A binder for this site must solve two chemical problems at once: satisfying the backbone hydrogen-bonding groups along exposed strands, and covering hydrophobic side chains that lie among charged ones. The target is a non-haem dioxygenase N-terminal domain-containing protein from asterids, and the binder is a 77-residue minibinder. All structures and outcomes here are computed predictions of the interface, not measurements.

Target sequence: MVATTIPAQPVNTQYDWAKQVKEFDETKAGVKGLVDAGVKKLPEFFVHPPESLENPPPESPLELPTVDFTGVEFDGARRREAVDGIRAAASEWGFFRMVNHGVPSGVMEAMLEAVRRFHEQRREDKMEYYSGDSRQRVRFNSNVPPREFDAASWRDILTCVFSDDYLDPQAIPLVCRYV

Starting binder: QSSSNDVFVVLRNVVLENDDEWEELLDLIRDLLLYVFLPLPDFRPSGRIDIDFRFYLDSDDGDGAYPPIISIYRRSS

Predicted complex (target, then binder):
């Protein structure tokens, strides 16, 4: 059972908010842990807006900045177009949709399912990864906004950081590793 | 609009000054994605650009699972 419990009635003080968020964070079970415990109504401290810059792009497909990676490794004109597209998207939007990246759709689907399996584990099996510390290269946390918003927009996030240092493949959670 | 094969790339603190750096970023994004999904034997990002993958799961269930998001940021040295 998750140590943080959902009150029968919402508590509306800011002190209670901070205490409830702290108790939830200390369970290290994420939002999925509350759902697994059979909770059907999320606590009021989960009512927050999604973070804007980490959110998916707008649902409208029109005018989304898209960069097509077809041919970038061997066609100079295509490569130049892609570079210009990335630069323009960085300046105008701060993001872009990447298409024709070379990963087969079946491989992508398998990875997304593996990530879902990670998040659907019991607390005991994933708590070692729970962290808000950006120095931990493989971690999960719950995106808990500072204001009260719809809890359905809260997210469990698995993060893998790659840098100029090698990432040991065994740092990847076991349920996400491919043989 | 979103499909299981989309990847979204978010550029945070990415201030690049010349064409060579923008080309390097393109290669880094492509090589990282291929390394993660199609385990290549070598992956070495050049420079001091850090990349993370973020995989989101909404609070209610996984029905609205998002495509992978690559967040790219440049650390000052």
């Amino acid at each position: 059972m998750v140590a943080t419990t959902i009150p029968a009635q919402p508590v509306n003080t800011q002190y209670d908010w901070a205490k409830q968020v702290k108790e939830f964070d200390e369970t290290k079970a994420g939002v999925k842990g509350l759902v697994d415990a059979g909770v059907k109504k999320l606590p009021e401290f989960f009512v927050h807006p999604p973070e804007s810059l980490e959110n998916p792009p707008p649902e409208s497909p029109l005018e989304l900045p898209t960069v097509d990676f077809t041919g970038v490794e061997f066609d100079g004109a295509r490569r130049r177009e892609a570079v210009d597209g990335i630069r323009a998207a960085a300046s105008e939007w701060g993001f872009f949709r990447m298409v024709n990246h070379g990963v087969p759709s079946g491989v992508m689907e398998a990875m997304l399912e593996a990530v879902r399996r990670f998040h659907e584990q019991r607390r005991e099996d994933k708590m070692e990864y729970y962290s808000g510390d950006s120095r931990q290269r493989v971690r999960f946390n719950s995106n808990v906004p500072p204001r009260e918003f719809d809890a359905a927009s809260w997210r469990d996030i698995l993060t893998c950081v790659f840098s100029d240092d090698y990432l040991d493949p065994q740092a990847i959670p076991l349920v996400c590793r491919y043989v | 609009q979103s499909s299981s094969n989309d990847v979204f790339v978010v550029l945070r603190n990415v201030v690049l000054e010349n064409d060579d750096e923008w080309e390097e970023l393109l290669d880094l994004i492509r090589d990282l994605l291929l390394y993660v999904f199609l385990p290549l034997p070598d992956f070495r990002p050049s420079g001091r650009i850090d990349i993370d993958f973020r995989f989101y799961l909404d609070s209610d269930d996984g029905d609205g699972a998002y495509p992978p998001i690559i967040s790219i940021y440049r650390r000052s040295s």

In the starting model, the binder's first strand pairs with target Gly94 to Met98, its second pairs with target Asp156 to Phe162, and its helix lies against nonpolar residues such as target Phe69 and Ile86. Each step makes one or more swaps in the parent, the best design so far. Residues not marked as the target's belong to the binder.

Step 1 puts threonine in place of Leu32, and computed binding is flat against the parent. This helix leucine packs on target Phe162, which the shorter, more polar threonine only grazes. That contact appears dispensable, so the parent stays.

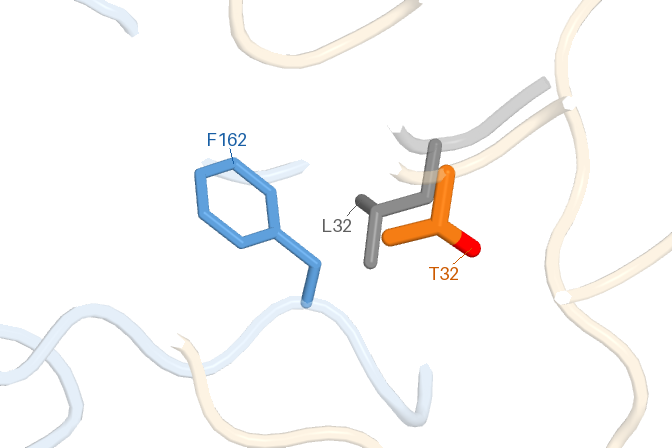
Threonine in place of Leu32 beside target Phe162, with the old side chain gray, the new one orange and target residues blue. The close-ups each come from a single predicted structure, whose polar contacts are dashed; the description keeps to bonds found in a majority of the models.

Step 2 combines alanine in place of Glu23, proline in place of Leu34 and isoleucine in place of Leu57, and predicted binding falls below the parent's. Alanine forfeits a salt bridge to target Arg79, and proline can disrupt the helix. Isoleucine keeps the strand's backbone bond to target Asp156 and its packing on target His119, adding target Arg116. The helix swaps are plausible culprits, but neither is isolated.

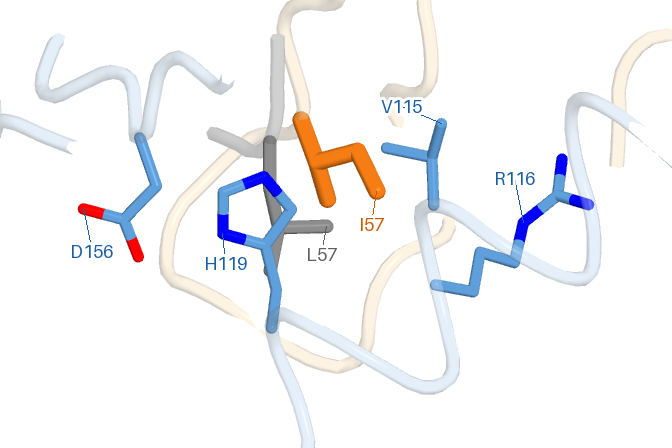
Isoleucine in place of Leu57, with target Val115, Arg116, His119 and Asp156.

With valine in place of Pro68 in step 3, the binder is expected to bind about as tightly as the parent. The loop proline rests on target Met108 and Leu112, while valine retains only the methionine. Partial nonpolar cover seems sufficient here, and the swap is not kept.

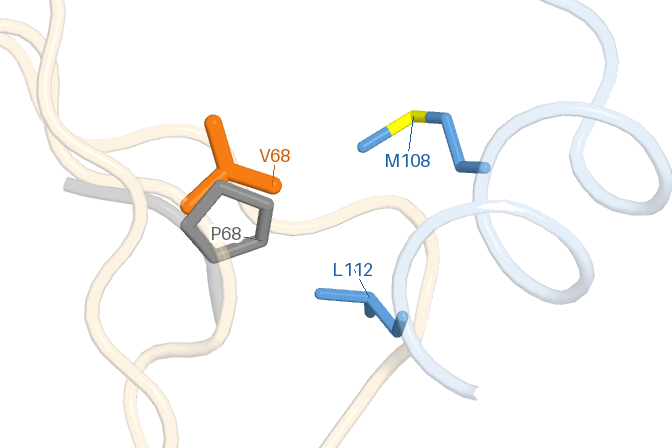
Valine in place of Pro68, with target Met108 and Leu112.

In step 4, with methionine in place of Leu25, predicted recognition of the target is poorer. The helix leucine merely brushes target Ile86, and methionine finds no stable partner. The binder also shifts, losing Leu11's packing on target Phe96 and Phe55's backbone bond to target Leu158, so the cost is probably indirect.

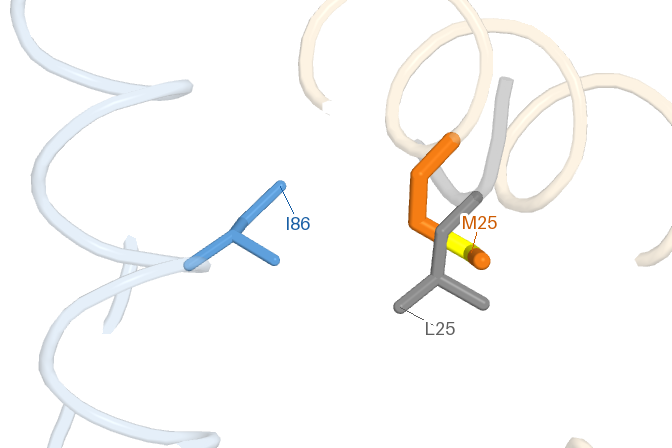
Methionine in place of Leu25, near target Ile86.

With methionine in place of Phe53 in step 5, modelled binding comes out stronger than the parent's. Phenylalanine, in the second strand, packs on target Phe162 and makes a backbone bond to target Cys160; methionine loses the bond and scarcely reaches the ring. The binder resettles, bringing Val7 onto target Met98 and Arg54 onto target Val161. A flexible side chain may ease the overall fit, though the local contacts do not explain the gain. This design becomes the parent.

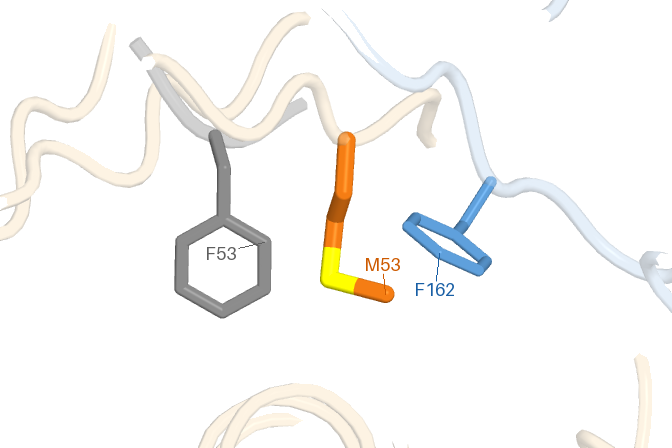
Methionine in place of Phe53 near target Phe162, with the old binder laid onto the new pose.

Step 6 puts aspartate in place of Arg54, and computed binding is essentially unchanged. Either side chain packs on target Val161, although Asp60 loses a salt bridge to target Arg155. Charge reversal is tolerated in this arrangement, and the parent stays.

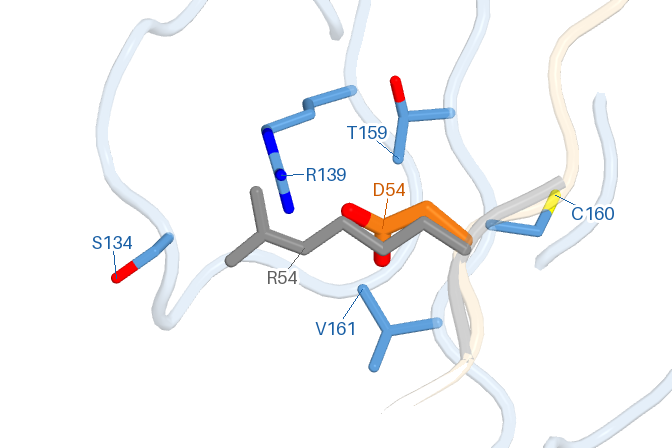
Aspartate in place of Arg54, with target Ser134, Arg139, Thr159, Cys160 and Val161.

Step 7 puts leucine in place of Arg54, which ranks below the parent in predicted binding. Leucine leaves target Val161 and only skims target Leu158, while the binder moves and Val7 comes off target Met98. Since aspartate is tolerated in this parent, the loss of positive charge alone is an unlikely explanation.

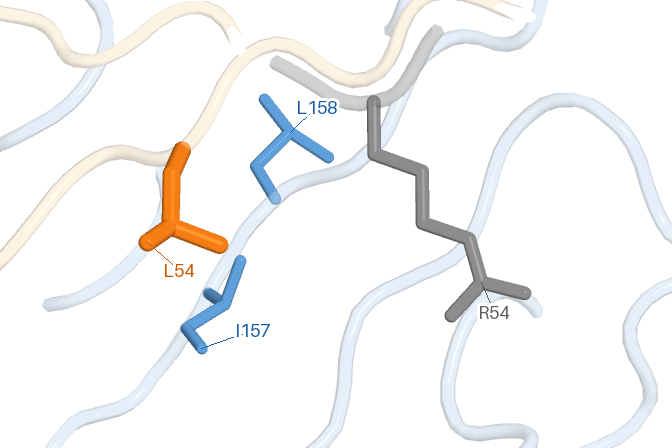
Leucine in place of Arg54 near target Ile157 and Leu158, with the old binder laid onto the new pose.

Step 8 brings leucine in place of Arg12, arginine in place of Phe55 and asparagine in place of Asp61, and the binder is expected to bind far less tightly. Positions 12 and 61 have little or no target contact before or after. Position 55 moves from target Phe162 to target His119 as the binder shifts. Replacing an aromatic strand residue with a charged one may be costly, but the swaps are not separated.

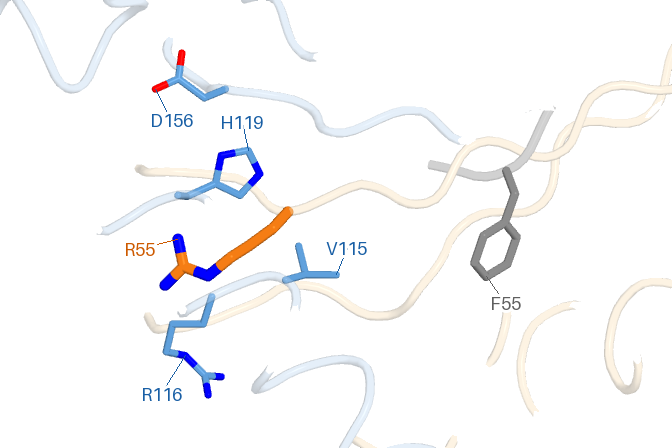
Arginine in place of Phe55 with target Val115, Arg116, His119 and Asp156, the old binder laid onto the new pose.

In step 9, with arginine in place of Leu34 and valine in place of both Ile49 and Ile51, predicted recognition is better. The helix leucine hardly meets the target, whereas arginine forms a salt bridge with target Glu73. Position 49 remains out of contact. As the binder shifts, position 51 goes from no stable contact to packing on target Phe162, with backbone bonds to it and to target Ser163. Charge pairing and strand pairing may both contribute, and all three swaps pass into the new parent.

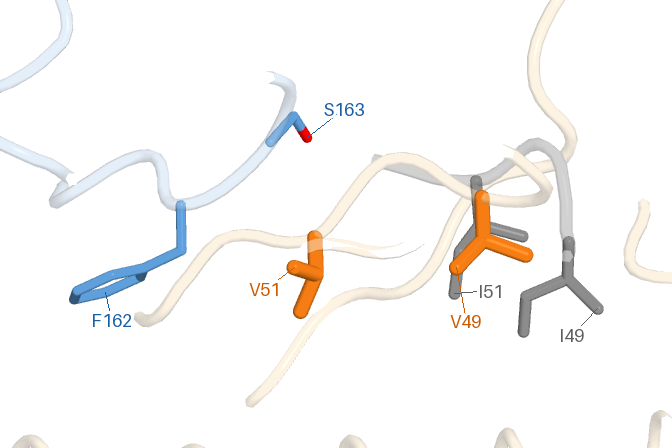
Valine in place of Ile51 and Ile49 with target Phe162 and Ser163, the old binder laid onto the new pose.

With leucine in place of Arg12, glutamine in place of Arg48 and aspartate in place of Arg54 in step 10, modelled binding comes out weaker. Leu12, at a previously unengaged position, takes up the contacts with target Ala90, Gly94 and Phe96 that belong to Leu11 in the parent, suggesting a slipped first strand. Position 48 stays clear of the target, and Asp54 loses arginine's packing on target Ile157 and Thr159. No single swap can be blamed.

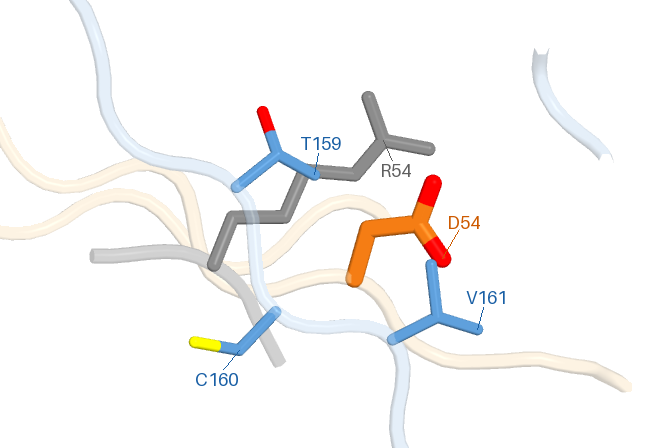
Aspartate in place of Arg54 with target Thr159, Cys160 and Val161, the old binder laid onto the new pose.

Step 11 puts leucine in place of Val9, and the computed effect on binding is strongly negative. Both residues make a backbone bond to target Phe96 and pack on it and target Met98. However, the binder shifts, with Leu26 leaving target Val72 and Ala82. The larger side chain probably crowds the space between the first strand, the helix and the target.

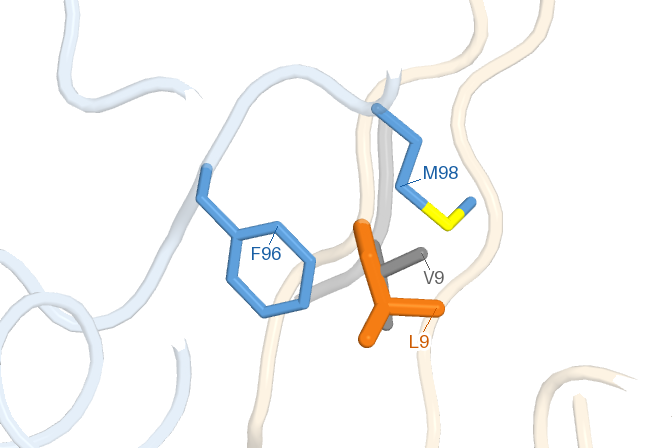
Leucine in place of Val9, with target Phe96 and Met98.

Step 12 tests aspartate in place of Arg54 alone in the current parent, and predicted binding falls below it. Arginine now packs on target Ile157 and Thr159, despite the like charge of target Arg139 nearby. Aspartate holds no lasting contact, and the binder moves. Set beside step 6, this suggests that arginine's value depends on the pose, its long side chain here supplying useful packing.

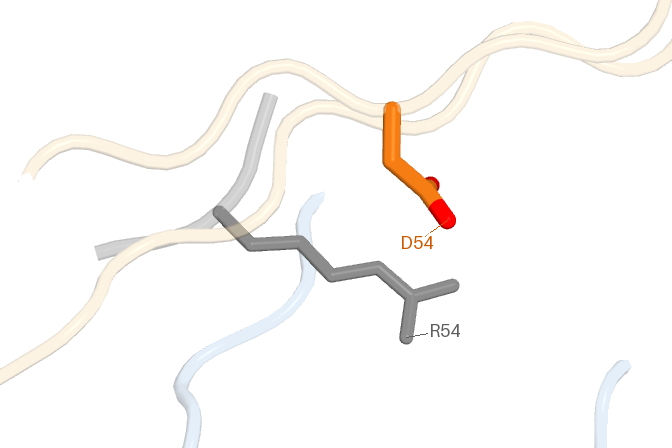
Aspartate in place of Arg54, with the old binder laid onto the new pose and no target residue close enough to draw.

With leucine in place of Val9, valine in place of Asp50 and aspartate in place of Arg54 in step 13, the binder is expected to bind far less tightly. Leu9 keeps its local contacts, but Leu26 again leaves target Val72. Val50 loses a hydrogen bond to target Ser163, and Asp54 packs only on target Ile157. Step 11 shows that the swap at position 9 could suffice for a loss this large.

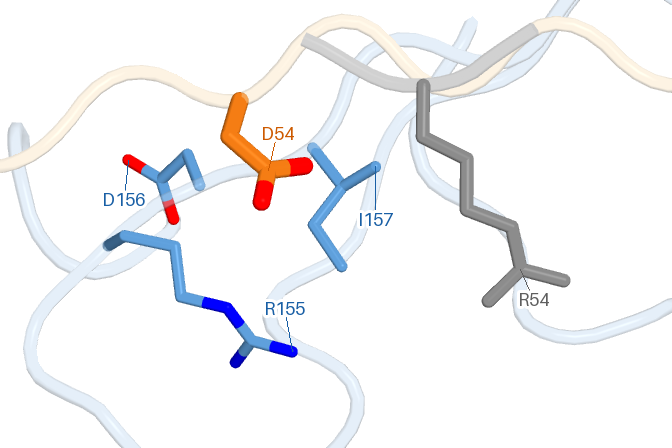
Aspartate in place of Arg54 with target Arg155, Asp156 and Ile157, the old binder laid onto the new pose.

In step 14, with lysine in place of Phe55, predicted recognition is much poorer. Phenylalanine packs on target Met111 and Val115, with a backbone bond to target Leu158. Lysine loses all of this and just brushes target Arg155 in a shifted complex. Consistent with step 8, this nonpolar patch appears ill-suited to a positive charge.

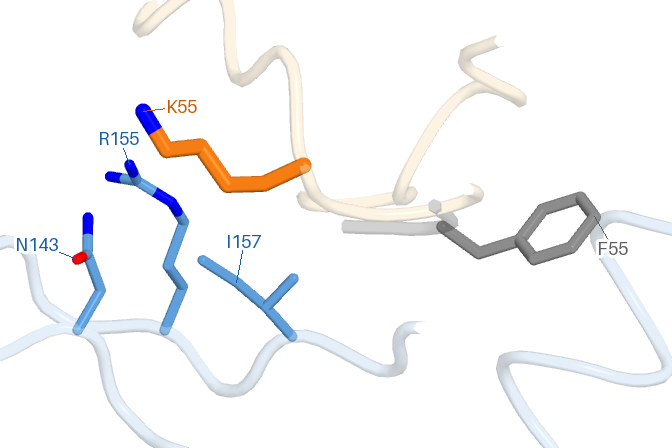
Lysine in place of Phe55 with target Asn143, Arg155 and Ile157, the old binder laid onto the new pose.

With valine in place of Asp50, aspartate in place of Arg54 and glutamate in place of Ser59 in step 15, modelled binding comes out weaker. Val50 packs on target Ser163 but loses the hydrogen bond, while Asp54 gains one to target Thr159. Glu59 reaches target Val31 and Lys32, beyond serine's range, but approaches the like-charged target Asp156. Val51 also loses its packing on target Phe162. The new contacts seem not to repay these costs.

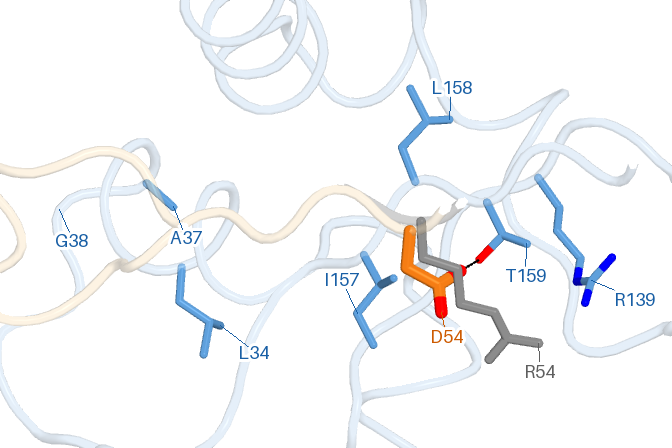
Aspartate in place of Arg54, with target Leu34, Ala37, Gly38, Arg139, Ile157, Leu158 and Thr159.

Step 16 combines histidine in place of Asp42, arginine in place of Met53 and glutamate in place of Tyr66, and computed binding drops sharply. Position 42 only grazes target Tyr166 either way. Arg53 trades a backbone bond with target Cys160 for contacts with target Phe162, and Glu66 loses tyrosine's hydrogen bond and packing with target Arg155. The binder shifts, and either weakened strand pairing or the missing ring could be responsible.

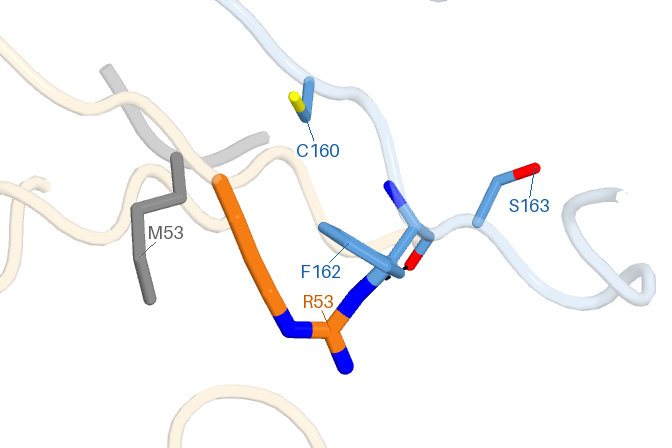
Arginine in place of Met53, with target Cys160, Phe162 and Ser163.

Step 17 brings glutamine in place of Trp22, lysine in place of Arg30 and serine in place of Val51, and predicted binding lies far below the parent's. Glutamine hydrogen-bonds to target Arg87 but gives up tryptophan's packing on target Ile86 and Ala90. Lysine preserves the salt bridge to target Glu73. Ser51 pairs with target Leu158 instead of target Phe162, implying a large slip of the second strand. Both lost hydrophobic anchors are plausible causes.

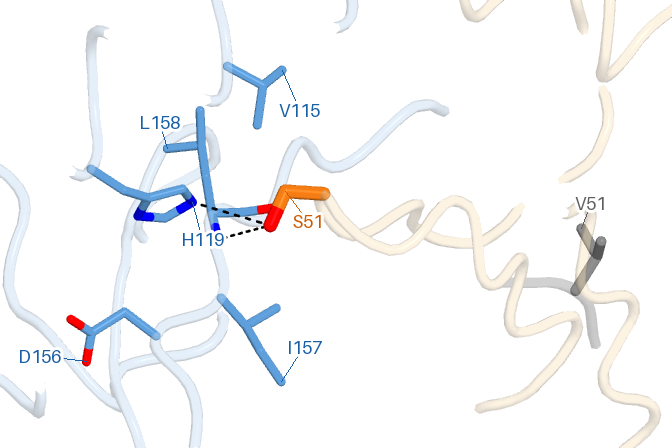
Serine in place of Val51 with target Val115, His119, Asp156, Ile157 and Leu158, the old binder laid onto the new pose.

The best design comes from step 9 and carries Arg34, Val49, Val51 and Met53. It is predicted to bind far better than the start, with a confidently modelled interface.

Final binder: QSSSNDVFVVLRNVVLENDDEWEELLDLIRDLLRYVFLPLPDFRPSGRVDVDMRFYLDSDDGDGAYPPIISIYRRSS

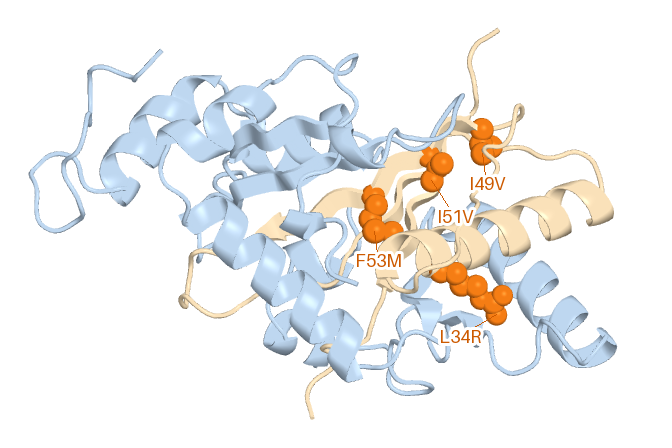
The final complex, with the target pale blue, the binder pale orange and the side chains that differ from the start as orange spheres.

The predictions favor a binder that holds both strands in register. The first uses Val7, Val9 and Leu11 along target Gly94 to Met98, with position 9 preferring compact valine to leucine. The second uses Val51, Met53, Phe55 and Leu57 along target Asp156 to Phe162, with flexible methionine favored over phenylalanine at 53, a large nonpolar side chain at 55 and, in the final pose, arginine at 54.

In the favored model, Trp22, Leu26 and Phe37 cover hydrophobic surface, Asp19, Glu23 and Asp27 meet target Arg87 and Arg79, and Arg30 and Arg34 meet target Glu73, although these roles are not tested singly. Positions 32 and 68 tolerate the swaps tried. The predictions argue against extra bulk at 9, methionine at 25 and positive charge at 55 and, less certainly, against proline in the helix or polar replacements for Trp22, Val51 and Met53.